The target is the UPF0250 protein H7Y16_07000 from Betaproteobacteria.

Target sequence: MRCIRNSSKRSCVQERNGKPPEKEEPLATASLIDFPTAFPIKVMGRREGGFTKAVIEIVLRHAPDFAPGTIETRPSREGKYISLTATVNATSREQLDALYQELCDHPTVVMVL

Starting antibody Fv, numbered sequentially along each chain: VH: EVQLVESGGGLVQPGGSLRLSCAASGFTLSSYLMHWVRQAPGKGLEWVASIITRLDYISYADSVKGRFTISADTSKNTAYLQMNSLRAEDTAVYYCARSLKRYFDYWGQGTLVTVSS VL: DIQMTQSPSSLSASVGDRVTITCRASQSISSYLAWYQQKPGKAPKLLIYSTSTLQSGVPSRFSGSRSGTDFTLTISSLQPEDFATYYCQQYDGTLLTFGQGTKVEIK

The two are predicted to dock like this:
């Protein structure tokens, strides 16, 4: 599942054949997963503006057993953006969907993979 | 062996400033949350502030926002608490603590801060 | 804010007694609760995390359990070295909060 923010619009869809899929594509993908499981979530946003703090707080709201010190970070080639990988103990599809939705909804988040 | 050693406590007048240090050994400070937790004489524990330097993550309790600043120097493996505009109610033993998750697995022995006329 | 209410505020018990300390959360915190022991003049020591998981090196006479929003620390057979104040701490919310403490006196 992937969320894309363009200008003032927010799009949280999996891109296929140039057509946006239904909102339920992440749910269908997640249904193949045996829970609980370690689940890596990659989140991209601009380096400034409270992005990292927001991601940490959002992940902790949905996965309070998450260890924030384990976040992996990678700057973009130009340094404008940063990619965070948070590996959570995912316990249900509902948890993952709620987590992805809140991440996608946050104004500092550009993309969720 | 994991160790945390606080220093910099002392007597200070209201409105004054003080800087606490927490020297860490046995682990890389930047990979953990570092915390300050305080305990007023005869009272319970109160979380004050947290930092993860690698992620530029900082959080404060409402009671200290705008007056206290948590920071760290990764080259010295040391966390700091700059306390400004001190008040009598800030009088406490200040503990440095570590966590990977949000419970505190290692604590220092504390340093006493007394704010008194 | 999630408030943690400990009871009792103090208790006295004899060596060998079963001791129970309760901590109630003002809202659901799932299993995200830790217990600490603090002896006079010393820093707190982590005993239990995730409601019931013993920290390494903690004697097996300590145990934790949950019923809804009520959390219990149990010492199955009190020892003289268990004289201390005990604190619960929740880590479900964005702020971290402690209970007010329970002082255990051995008599």
């Amino acid at each position: 599942m992937r969320c894309i923010r363009n200008s003032s619009k927010r799009s949280c869809v999996q891109e296929r054949n140039g057509k946006p899929p239904e909102k339920e594509e992440p749910l269908a993908t997640a249904s193949l997963i045996d829970f609980p499981t370690a689940f890596p979530i990659k989140v991209m946003g601009r380096r400034e503006g409270g992005f990292t703090k927001a991601v940490i707080e959002i992940v902790l709201r949905h996965a309070p057993d998450f260890a924030p010190g384990t976040i992996e970070t990678r700057p973009s080639r130009e340094g404008k953006y940063i990619s965070l990988t948070a590996t959570v103990n995912a316990t249900s599809r509902e948890q993952l969907d709620a987590l992805y939705q809140e991440l996608c909804d946050h104004p500092t988040v550009v993309m969720v993979l | 062996e994991v160790q945390l050693v606080e220093s910099g406590g002392g007597l200070v007048q209201p409105g004054g400033s003080l800087r606490l240090s927490c020297a860490a050994s046995g682990f890389t400070l930047s990979s953990y949350l570092m915390h300050w937790v305080r305990q007023a004489p005869g009272k319970g524990l109160e979380w004050v502030a947290s930092i993860i330097t690698r992620l530029d993550y900082i959080s404060y309790a409402d009671s200290v926002k705008g007056r206290f600043t948590i920071s760290a120097d990764t080259s010295k493996n040391t966390a700091y608490l700059q306390m400004n505009s001190l008040r009598a109610e800030d009088t406490a033993v200040y503990y440095c603590a570590r966590s990977l998750k949000r419970y505190f697995d290692y604590w220092g022995q504390g340093t006493l801060v007394t704010v008194s006329s | 804010d999630i408030q943690m209410t400990q009871s009792p505020s103090s208790l006295s018990a004899s060596v060998g007694d079963r001791v129970t300390i309760t901590c109630r959360a003002s809202q659901s915190i799932s299993s995200y609760l830790a217990w600490y022991q603090q002896k006079p003049g010393k820093a707190p020591k982590l005993l239990i995390y995730s409601t019931s998981t013993l920290q390494s090196g903690v004697p097996s006479r300590f145990s934790g359990s949950r019923s809804g929003t009520d959390f219990t620390l149990t010492i199955s057979s009190l020892q003289p070295e268990d004289f201390a104040t005990y604190y619960c701490q929740q880590y479900d919310g964005t702020l971290l909060t402690f209970g007010q403490g329970t002082k255990v006196e051995i008599k």

All structures and effects here are computed predictions, assessed at the binding interface, rather than measurements.

The first mutant, heavy-chain R102→G, is predicted to diminish binding sharply relative to the starting design. In CDR-H3, the arginine lies against target L60, on a helix. With glycine, the antibody cannot be placed reliably on the target. Removing the side chain probably costs that contact and may also loosen the loop.

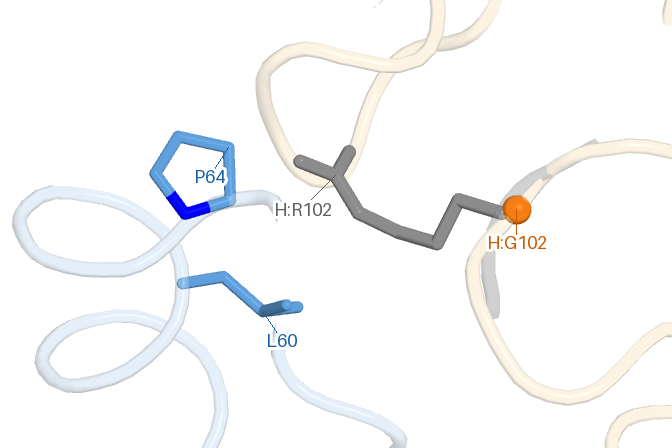
Heavy-chain R102→G, overlaid on the earlier pose near target L60 and P64, with the old side chain gray, the new residue orange and target residues blue. The close-ups each come from a single predicted structure, whose polar contacts are dashed; a bond that most other predictions lack is treated as absent in the text.

Heavy-chain S59→R, in CDR-H2, is strongly disfavored by the calculation. The serine only grazes target K53, and the mutant has no dependable binding mode. A long, positive side chain beside that lysine may bring both crowding and repulsion. The starting design remains the running best.

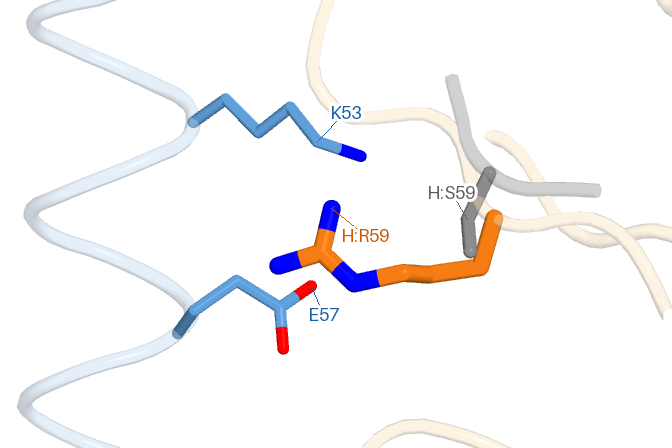
Heavy-chain S59→R, overlaid on the earlier pose, with target K53 and E57.

With heavy-chain I58→T, computed binding goes up, and this mutant becomes the running best. Both residues make a backbone hydrogen bond to target K53, while nearby heavy-chain I52 gains contact with target G69. The smaller, more polar threonine may let CDR-H2 settle differently, since its own contact does not explain the gain.

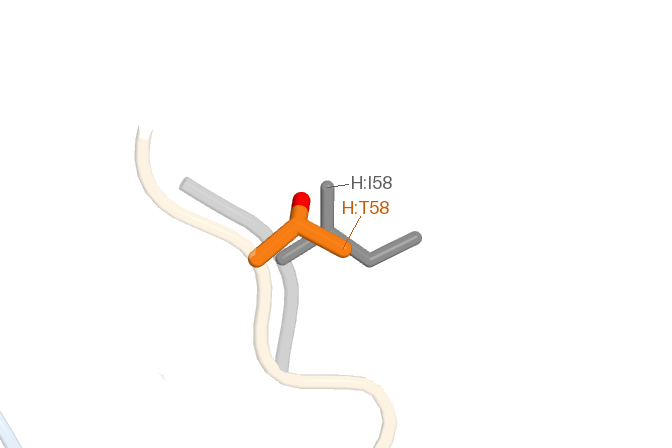
Heavy-chain I58→T, with no target residue close enough to be drawn.

Heavy-chain K101→R together with light-chain D92→K is predicted to boost binding, and both mutations are carried forward. In the running best, heavy-chain K101 touches target D65 and A67 but lacks the hydrogen bond to the D65 backbone that it makes in the starting design. Arginine keeps the contacts and restores that bond. In CDR-L3, the new lysine rests against target P64, where the aspartate only skims L60 and P64. A more positive surface may suit the acidic target D65, but neither mutation can be credited alone.

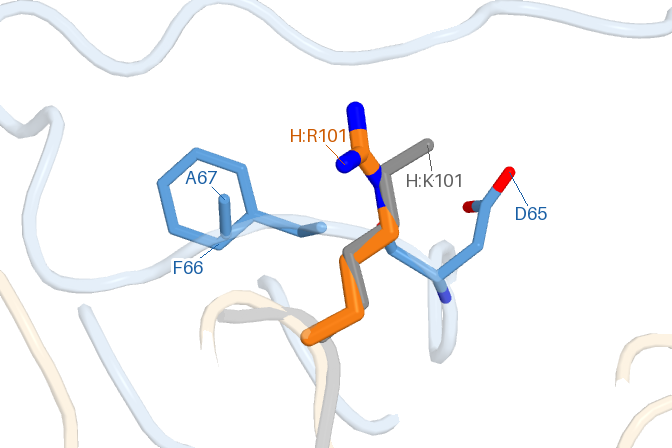
Heavy-chain K101→R with target D65, F66 and A67.

Predicted affinity decreases steeply with heavy-chain R102→H. Histidine still touches target L60, as arginine does, so the contacts do not explain the loss. Taken with the glycine mutant, the result suggests that this position depends on the reach or positive charge of arginine.

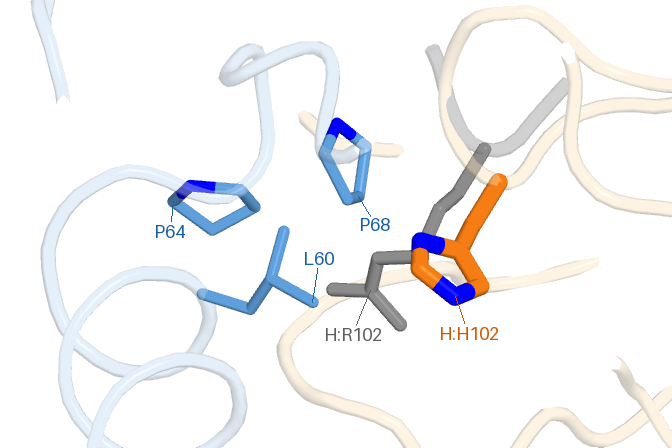
Heavy-chain R102→H with target L60, P64 and P68.

The combination of heavy-chain R54→E and R101→K is predicted to impair binding severely. In the running best, R54 in CDR-H2 hydrogen-bonds to the backbone of target G69 and I71, and R101 to that of target D65. The mutant yields no trustworthy complex. Glutamate cannot donate hydrogen bonds to backbone carbonyls as arginine can, a plausible liability, although its effect is not separated from the return to lysine.

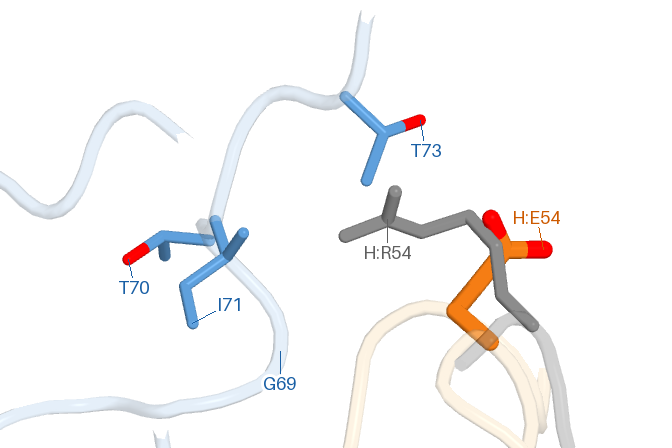
Heavy-chain R54→E, overlaid on the earlier pose, with target G69, T70, I71 and T73.

For heavy-chain S59→Y, computed binding goes down by a wide margin. The tyrosine merely brushes target E57 in place of K53. Around it, heavy-chain T58 loses its backbone hydrogen bond to target K53, and heavy-chain Y57 trades target E57 for T52. Added contact between heavy-chain R54 and target I71 does not compensate, nor does a hydrogen bond from heavy-chain R102 to the target P64 backbone. As with arginine, there appears to be too little room for a large side chain.

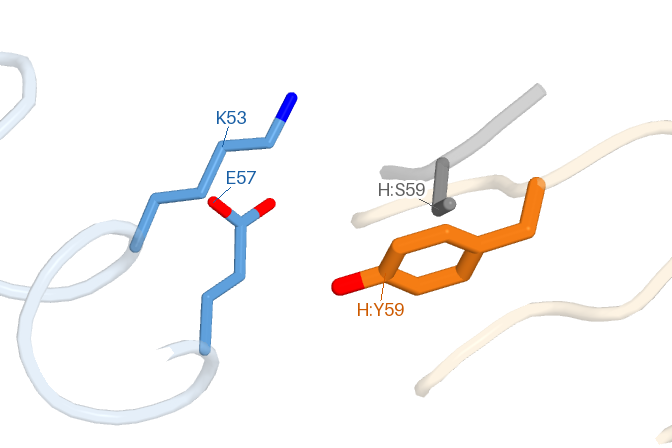
Heavy-chain S59→Y with target K53 and E57.

Heavy-chain L55→V, in CDR-H2, is disfavored by the calculation. Leucine sits against target I56 and I71, a hydrophobic patch spanning helix and loop. Valine keeps I71 but exchanges I56 for T52, while heavy-chain I52 and R54 pick up contacts with target I56 and I71, respectively. The shorter side chain probably fills the patch less well, even with its neighbors closing in.

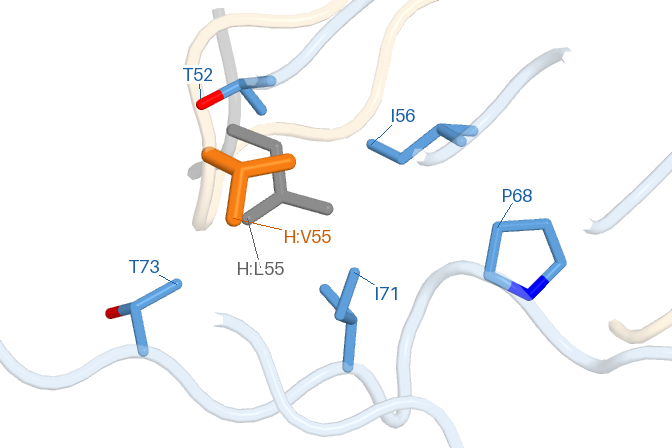
Heavy-chain L55→V with target T52, I56, P68, I71 and T73.

At the same position, heavy-chain L55→H is predicted to diminish binding greatly. Histidine retains target I56 and I71 and adds T52, so touching more residues is not enough. A flat, polar ring is likely a poorer match for these isoleucines than the aliphatic leucine.

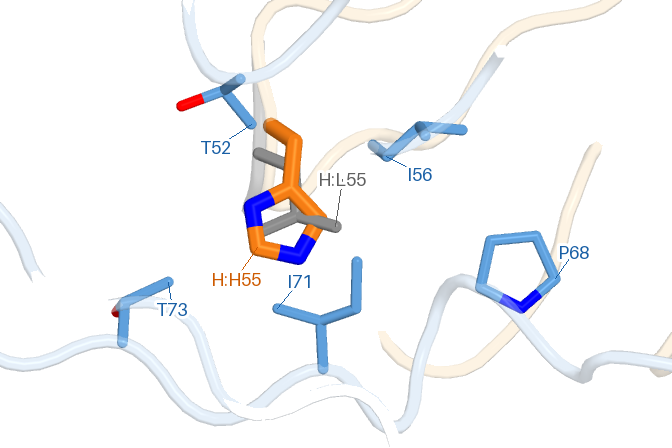
Heavy-chain L55→H with target T52, I56, P68, I71 and T73.

Heavy-chain R101→F leaves predicted affinity essentially unchanged. Phenylalanine gives up the hydrogen bond to the target D65 backbone, stays against D65 and A67, and also reaches F66. The added nonpolar contact may offset the lost bond. The running best keeps arginine.

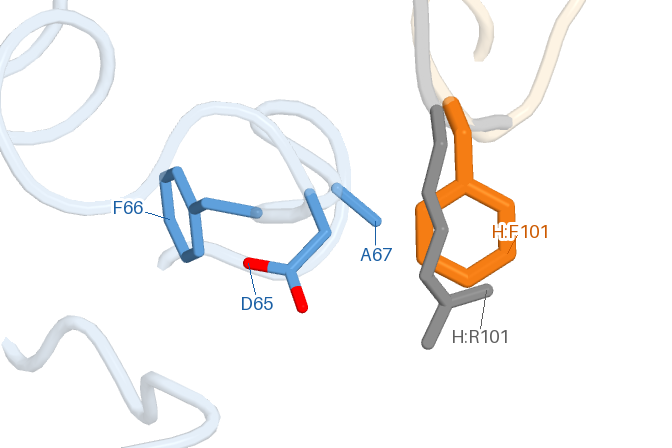
Heavy-chain R101→F with target D65, F66 and A67.

When heavy-chain Y57→E is paired with heavy-chain L100→H, predicted affinity decreases. The CDR-H2 tyrosine lies along target K53, I56 and E57, whereas glutamate touches only T52 and K53, and heavy-chain L55 also loses target I56. In CDR-H3, histidine meets target A67 just as leucine does. Reduced coverage of I56 and a negative charge near target E57 may both contribute, but the two mutations are not tested separately.

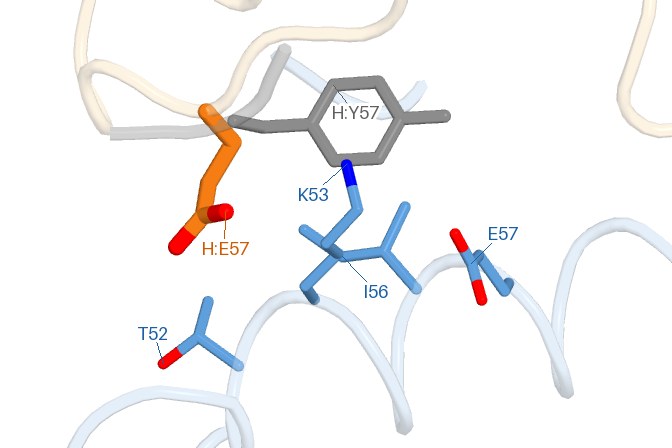
Heavy-chain Y57→E with target T52, K53, I56 and E57.

The mutant carrying heavy-chain R101→W and light-chain Y32→M is heavily disfavored by the calculation. The original residues share one target loop, with heavy-chain R101 at D65 and A67, and light-chain Y32, in CDR-L1, at P64 and D65. After the change, the antibody's placement is too uncertain to assign contacts. The bulk of tryptophan, the loss of the tyrosine ring, or both could be responsible.

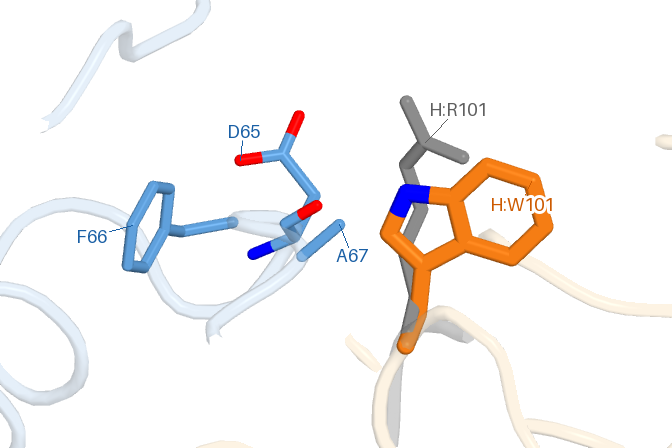
Heavy-chain R101→W, overlaid on the earlier pose, with target D65, F66 and A67.

Heavy-chain L33→Y, in CDR-H1, is predicted to improve binding and joins the running best. Tyrosine, like leucine, contacts target P68. Heavy-chain L55 now reaches that proline too, while light-chain K92 loses contact with target P64. Aromatic rings often stack well against proline, which may explain why the same partner supports a better result.

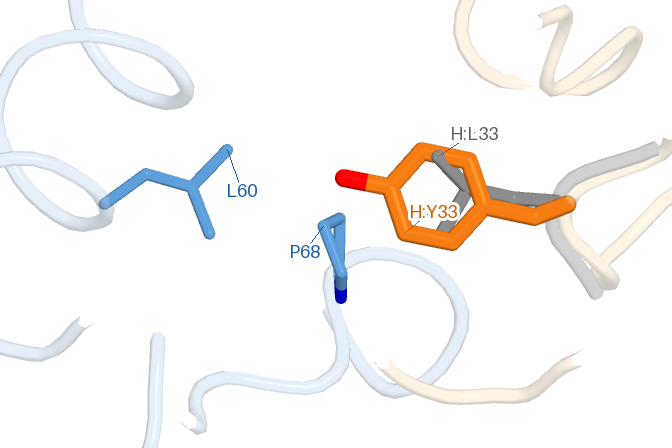
Heavy-chain L33→Y with target L60 and P68.

With heavy-chain Y33→R and I52→Y together, computed binding goes down drastically. Both original residues rest against target P68, but the mutant is modelled in a different pose. There, arginine hydrogen-bonds to the backbone of target V109 and V110, and the new tyrosine touches V110. The pair probably disrupts the nonpolar surface around the proline, though each mutation's share is unknown.

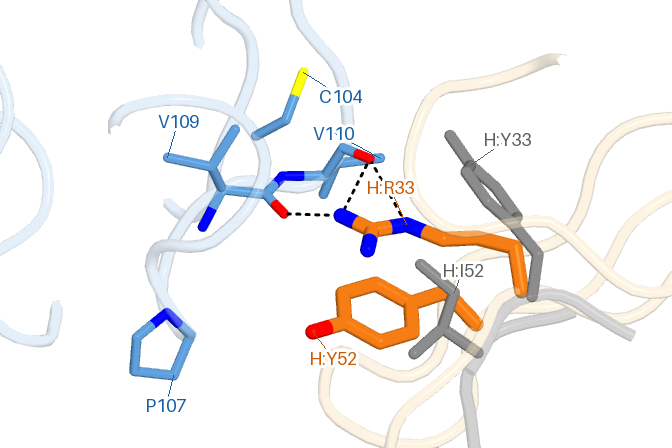
Heavy-chain Y33→R and I52→Y, with the old binder overlaid on the new pose near target C104, P107, V109 and V110.

Heavy-chain Y57→F makes little difference to computed binding. Phenylalanine covers target K53, I56 and E57 just as tyrosine does, suggesting that the ring does the work and the hydroxyl adds little. Tyrosine stays in the running best.

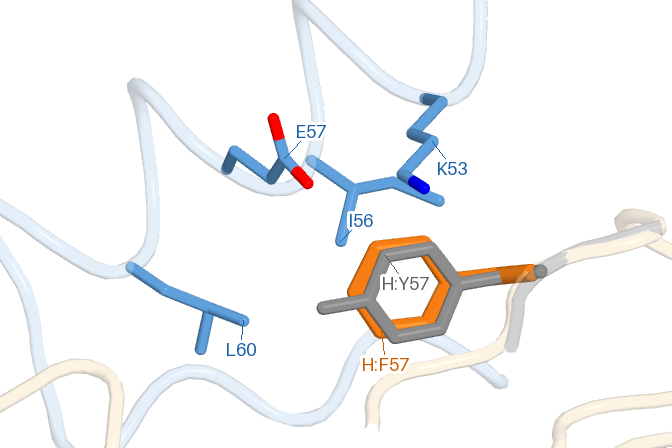
Heavy-chain Y57→F with target K53, I56, E57 and L60.

Heavy-chain R54→G is predicted to impair binding. The hydrogen bonds to the backbone of target G69 and I71 disappear, glycine makes no lasting contact, and heavy-chain Y57 loses target E57. This single mutation supports the inference that arginine anchors CDR-H2 to the target loop.

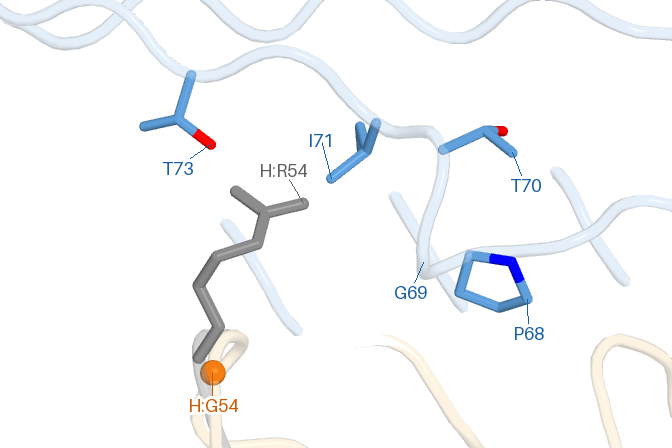
Heavy-chain R54→G with target P68, G69, T70, I71 and T73.

The best design overall carries heavy-chain L33→Y, I58→T and K101→R with light-chain D92→K. The calculation strongly favors it over the starting design, and its interface is predicted with confidence.

Final sequence: VH: EVQLVESGGGLVQPGGSLRLSCAASGFTLSSYYMHWVRQAPGKGLEWVASIITRLDYTSYADSVKGRFTISADTSKNTAYLQMNSLRAEDTAVYYCARSLRRYFDYWGQGTLVTVSS VL: DIQMTQSPSSLSASVGDRVTITCRASQSISSYLAWYQQKPGKAPKLLIYSTSTLQSGVPSRFSGSRSGTDFTLTISSLQPEDFATYYCQQYKGTLLTFGQGTKVEIK

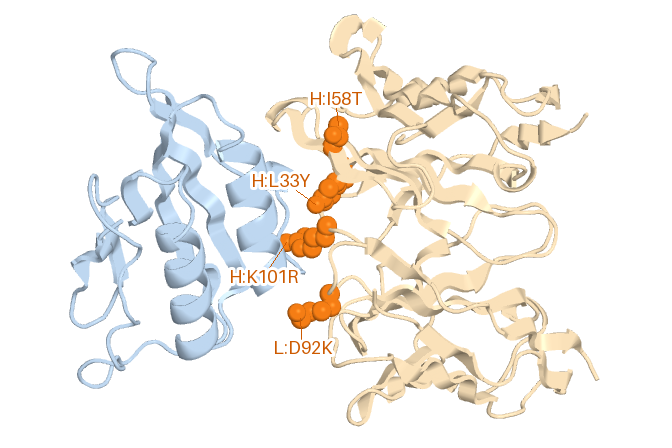
The final complex, with the target pale blue, the binder pale orange and side chains that differ from the start as orange spheres.

The predictions favor a binder that covers the target's helix face from K53 to L60 and the adjoining loop from P64 to I71. Around target P68, they favor tyrosine at heavy-chain 33, with heavy-chain I52 retained beside it. Target I56 and I71 are best matched by leucine at heavy-chain 55, and the helix by an aromatic ring, tyrosine or phenylalanine, at heavy-chain 57. Threonine is preferred to isoleucine at heavy-chain 58, whose backbone bonds to target K53.

Around this largely nonpolar center, the calculation favors arginine at heavy-chain 54, for the backbone of target G69 and I71, and at heavy-chain 102, beside target L60. Heavy-chain 101 accepts arginine or phenylalanine against target D65 and A67. Light-chain Y32 and Y91 cover target P64 in the final model, while light-chain K92 is supported only as part of a pair with heavy-chain R101.

The predictions argue against large side chains at heavy-chain 59, shorter or polar ones at heavy-chain 55, and giving up the arginines at heavy-chain 54 and 102. Charged replacements at heavy-chain 33 and 57, and tryptophan at heavy-chain 101 with methionine at light-chain 32, are also disfavored, though only double mutants test them. Throughout, predicted binding appears to depend more on a side chain's fit and chemistry than on how many target residues it touches.